Mutating a nanobody against human CPXM1

The target is human probable carboxypeptidase X1 (CPXM1), and the sequence shown may be a single domain of it. The site is made of loops that mix aromatic, aliphatic, polar and charged side chains.

Target sequence: TGCPPLGLESLRVSDSRLEASSSQSFGLGPHRGRLNIQSGLEDGDLYDGAWCAEEQDADPWFQVDAGHPTRFSGVITQGRNSVWRYDWVTSYKVQFSNDSRTWWGSRNHSSGMDAVFPANSDPETPVLNLLPEPQVARFIRLLPQTWLQGGAPCLRAEILAC

Starting nanobody: EVQLLESGGGEVQPGGSLRLSCAASGFTFSNYAISWYRQAPGKQREWVSTIYTGGKTNYAESVKGRFTISRDNAKNTLYLQMSSLRAEDTAVYYCARHDYTSGKSLYDYWGQGTLVTVKP

Residues are numbered sequentially along each chain, not by an antibody scheme. Every structure here is predicted, and every binding outcome is computed from the modelled interface rather than measured. Each candidate is built from the best design so far, the incumbent, and compared with it.

1. What does Thr101→Pro do in the binder's CDR3? Result: It is predicted to boost binding, and the candidate becomes the incumbent. Threonine rests against target Gln24, whereas proline meets target Trp84 in a shifted pose. Proline may help by stiffening the loop and offering its ring to the indole, although binder Thr53 loses a hydrogen bond to the target's Ser82 backbone.

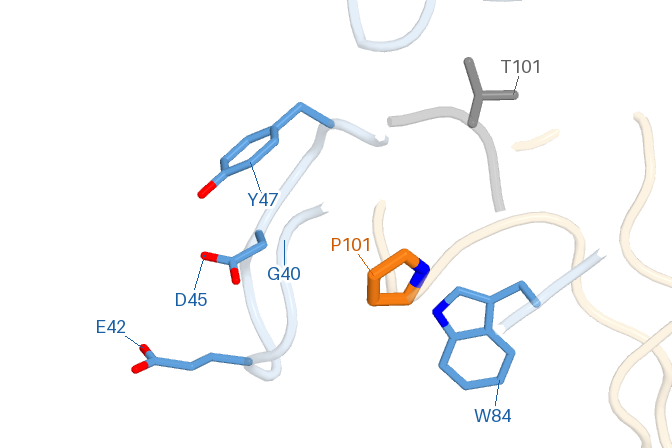
Thr101→Pro near target Tyr47 and Trp84, with the old side chain gray, the new one orange and target residues blue. Only one of the repeated predictions is pictured each time, with dashes for its possible hydrogen bonds; the text follows the consensus of the predictions, so the two can differ.

2. How do Tyr100→Val and Pro101→Tyr fare together? Result: The predicted effect is neutral, so the incumbent stays. Tyr100 hydrogen-bonds to target Ser25 and touches Leu28 and Leu46, while valine lies against target Trp84 instead. Tyr101 leaves Trp84 and only grazes Ser25. The pose moves, and new hydrogen bonds elsewhere may offset these losses.

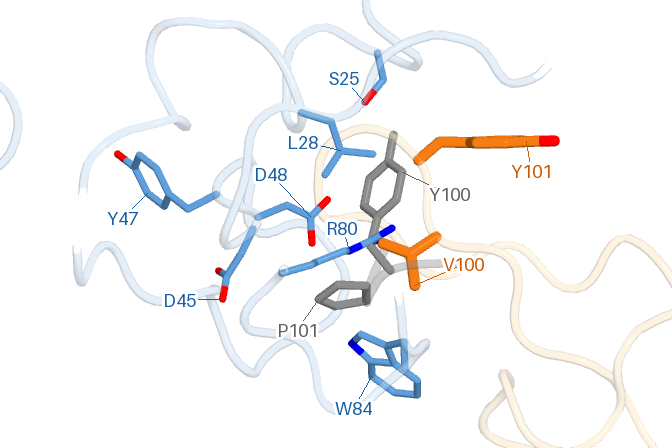
Tyr100→Val and Pro101→Tyr near target Ser25, Leu28 and Trp84.

3. What about Ser30→Trp and Tyr32→Met in CDR1, with Pro101→Leu? Result: The candidate ties in silico and is set aside. In an altered pose, Trp30 reaches target Tyr86 and Trp88, and Met32 keeps tyrosine's contact with Arg85. Leu101 trades target Trp84 for Leu28, Leu46, Tyr47, Asp48 and a backbone hydrogen bond to Ser25. The contacts do not explain why this broader coverage brings no gain.

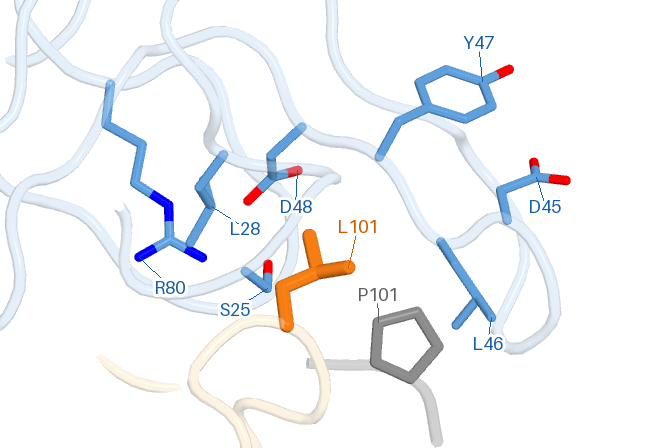
Pro101→Leu near target Ser25, Leu28, Leu46 and Tyr47.

4. What follows from Thr50→Arg in CDR2, with Lys104→Trp and Leu106→Ala in CDR3? Result: The candidate outperforms the incumbent in silico and replaces it. Where threonine only brushes target Trp84, Arg50 lies against it and forms a salt bridge with Asp43. Trp104 meets target Ser25, Gly27 and Leu46, where lysine has no stable partner, and position 106 stays disengaged. Charge pairing and added packing may both contribute, but neither is tested alone.

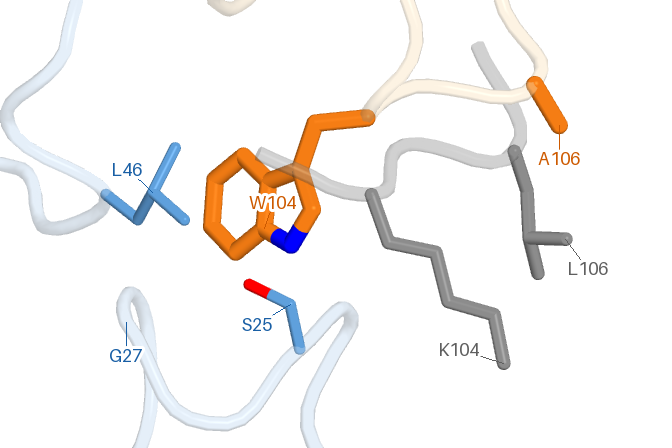
Lys104→Trp and Leu106→Ala, with target Ser25, Gly27 and Leu46.

5. What does Asn31→Ser do in CDR1? Result: It is predicted to diminish binding sharply and is rejected. Asparagine sits against target Tyr86, and their backbones share a hydrogen bond. With serine, no reliable pose emerges. The shorter side chain may support this contact poorly, but that remains a guess.

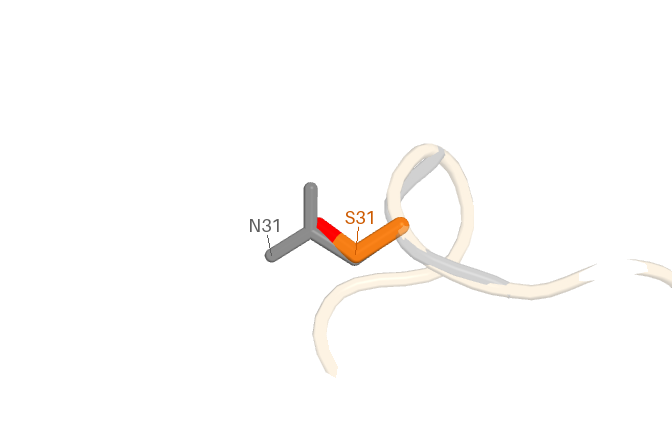
Asn31→Ser, with the previous binder overlaid on the new pose.

6. How does the pair Asn31→His and Tyr100→Trp compare? Result: Predicted binding is essentially unchanged, and the incumbent holds. Histidine keeps the contacts with target Tyr86 and adds Trp88 and Leu148. Trp100 extends beyond target Leu28 to Leu46, Tyr47, Asp48 and Trp84. Losses elsewhere may cancel this, including binder Thr53's hydrogen bond to the target's Val83 backbone and binder His98's contact with Trp84.

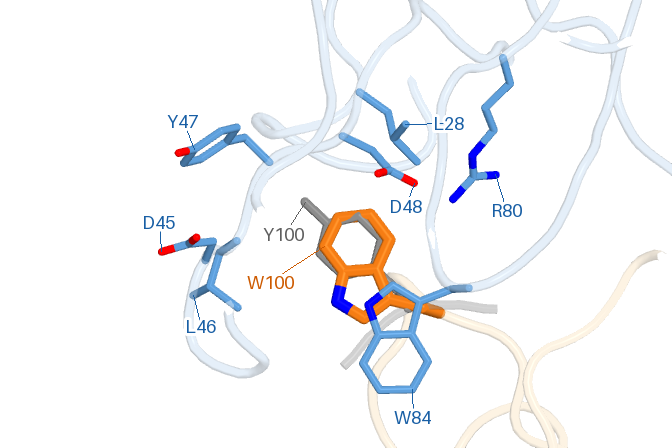
Tyr100→Trp among target Leu28, Leu46, Tyr47, Asp48 and Trp84.

7. What if Asn31→His comes with Ser102→Arg in CDR3? Result: The predicted effect is neutral, and neither mutation is kept. Histidine again adds target Trp88 and Leu148, and Arg102 finds Leu46 where serine has no lasting contact. Binder Trp104, however, slips off target Ser25 and Gly27, which may balance the gains.

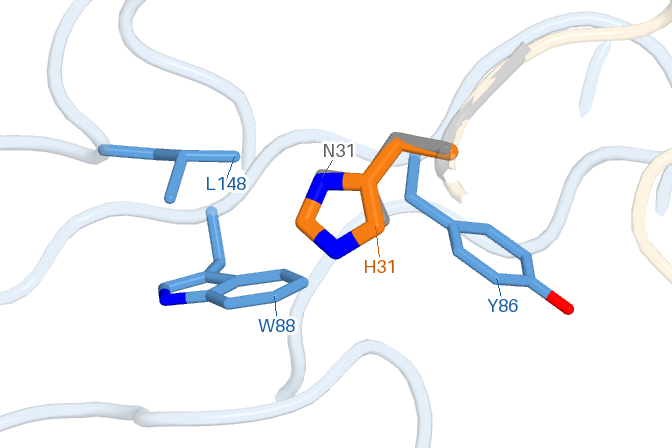
Asn31→His beside target Tyr86, Trp88 and Leu148.

8. And if Asn31→His comes with Trp104→Tyr? Result: The candidate roughly matches the incumbent in silico and is not adopted. Histidine keeps target Tyr86 and adds Leu148, but Tyr104 holds none of tryptophan's contacts. New hydrogen bonds, from binder Asn58 to target Asp43 and binder Tyr100 to target Ser25, may compensate.

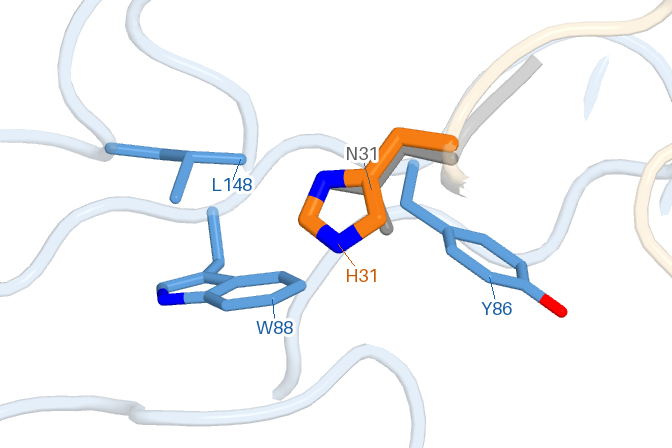
Asn31→His with target Tyr86, Trp88 and Leu148.

9. What happens with Asn31→His, Lys56→Arg, Asn58→Lys, Trp104→Tyr and Ser105→Asp? Result: The predicted effect is positive, and all five pass into the new incumbent. In CDR2, Lys58 turns a glancing contact with target Asp43 into a salt bridge, and Arg56 gains a hydrogen bond to the target's Leu41 backbone. His31 adds target Trp88 and Leu148, Tyr104 retains only Ser25, and position 105 stays unengaged. Since the mutations at 31 and 104 are neutral as a pair, the added charge pairing is a plausible cause, though it is not isolated.

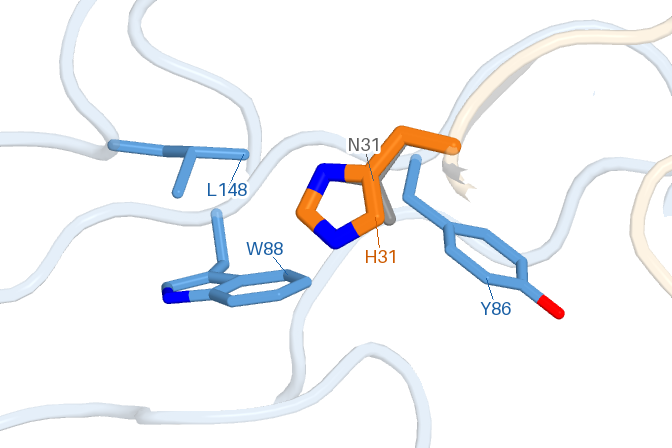
Asn31→His near target Tyr86, Trp88 and Leu148.

10. What comes of Arg56→Lys, Tyr100→Trp, Ser102→Arg, Tyr107→Phe and Tyr109→Ile? Result: They are predicted to boost binding slightly, and all are carried forward. Trp100 gives up tyrosine's hydrogen bond to target Gln24 but spreads across Gly27, Leu28, Leu46, Tyr47, Asp48 and Trp84. The other new residues make no stable contact. The larger ring may narrowly outweigh the losses, which include the bond to target Leu41 and binder Asp99's salt bridge with target Arg85.

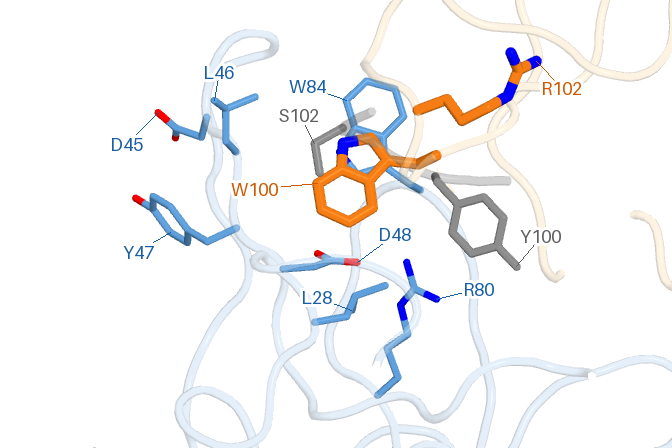
Tyr100→Trp and Ser102→Arg near target Leu28, Leu46 and Trp84.

11. How do the reversions Lys56→Arg, Trp100→Tyr and Ile109→Tyr fare? Result: They are about even in silico, leaving the incumbent in place. Tyr100 touches only target Asp48 and Trp84, while Arg56 regains the bond to the target's Leu41 backbone, so the two may offset each other. Position 109 stays out of the interface.

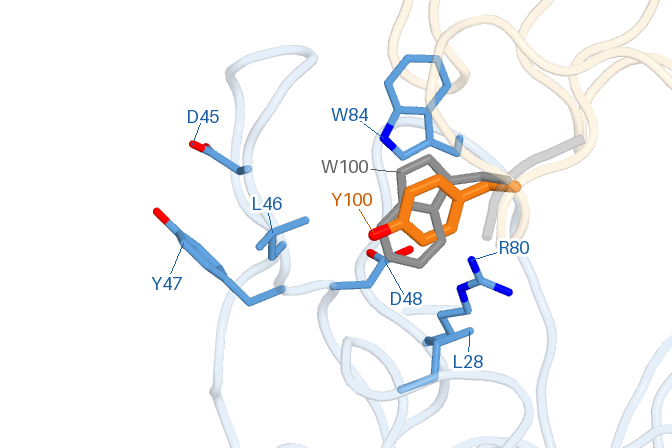
Trp100→Tyr near target Leu28, Asp48 and Trp84.

12. What is the effect of Thr53→Met in CDR2 with His98→Tyr in CDR3? Result: The predicted effect is strongly negative, and both are dropped. Methionine still touches target Val83 through Tyr86 but loses threonine's hydrogen bonds to the Ser82 and Val83 backbone. Tyr98 contacts target Trp84 as histidine does, and binder Tyr52 loses its bond to target Asp43. The missing threonine hydroxyl is the likelier cause, though neither mutation is tested alone.

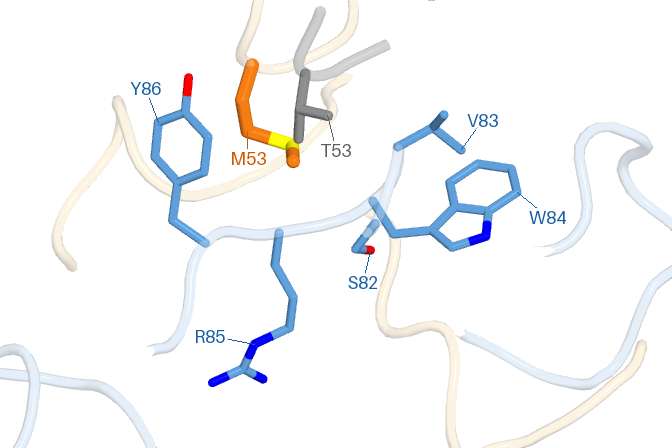
Thr53→Met beside target Ser82, Val83, Trp84, Arg85 and Tyr86.

13. What does Trp100→Val do alone? Result: It underperforms in silico, so tryptophan stays. Valine touches target Trp84 and Arg85 but abandons Gly27, Leu28, Leu46, Tyr47 and Asp48. It seems too small to span these loops. Its neutral showing in candidate 2 involves a different pose, a second mutation and a comparison with tyrosine.

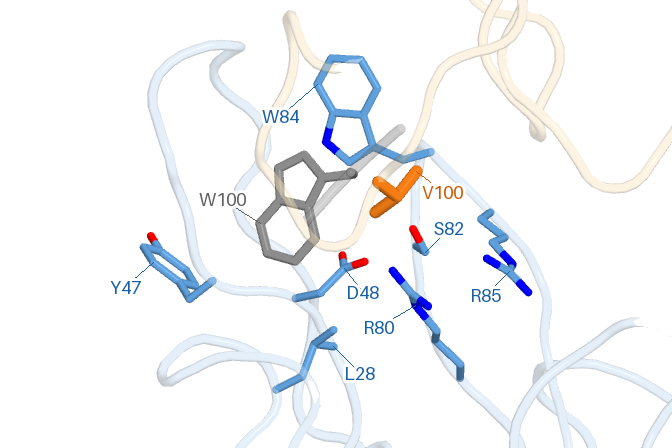
Trp100→Val near target Leu28, Trp84 and Arg85.

14. What about Lys56→Arg, Asp99→Glu and Trp100→Tyr? Result: They are predicted to diminish binding slightly and are not kept. Arg56 bonds to target Leu41 again, and Tyr100 covers less than tryptophan but hydrogen-bonds to the target's Leu46 and Tyr47 backbone. Neither acid at 99 has a stable partner, and binder Thr53 loses touch with target Arg85. Given the similar, neutral candidate 11, the contacts do not clearly explain the dip.

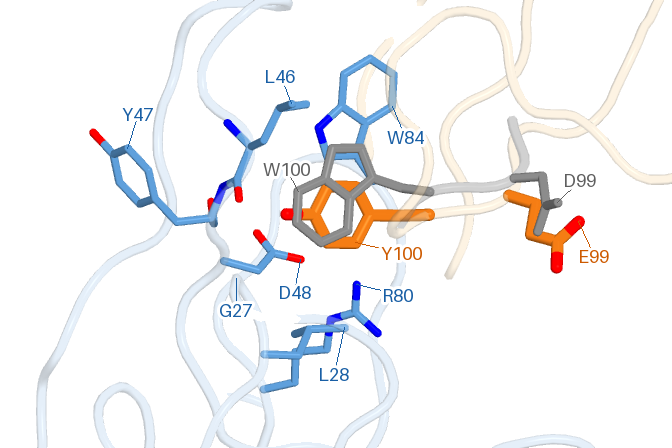
Trp100→Tyr and Asp99→Glu near target Leu46, Tyr47 and Trp84.

The best design overall is candidate 10, which far outperforms the starting nanobody in silico and has a confidently predicted interface.

Final sequence: EVQLLESGGGEVQPGGSLRLSCAASGFTFSHYAISWYRQAPGKQREWVSRIYTGGKTKYAESVKGRFTISRDNAKNTLYLQMSSLRAEDTAVYYCARHDWPRGYDAFDIWGQGTLVTVKP

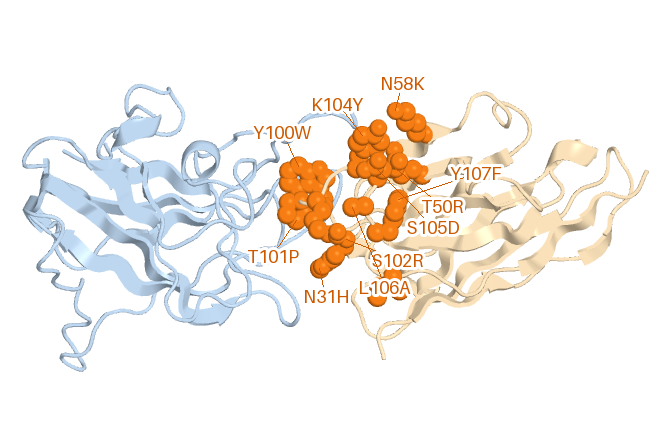
The final complex, with the target pale blue, the binder pale orange and side chains that differ from the start as orange spheres.

What does this target want from a binder? The predictions favor a close hold on the target loop from Ser82 to Trp88. Binder residues 31, 33 and 53 pair with its backbone, while binder Ala33, Arg50, Tyr52 and His98 gather around target Trp84. Position 53 appears to suit a small, hydroxyl-bearing threonine, and position 31 accepts asparagine or histidine.

The favored designs also place positive side chains at 50 and 58 beside target Asp43, proline at 101, and a large aromatic at 100, where tryptophan links target Leu28, Leu46 and Trp84. The predictions argue against serine at 31, valine in place of Trp100, and methionine at 53 combined with tyrosine at 98. Extra contacts often bring no predicted gain, especially when existing ones are lost.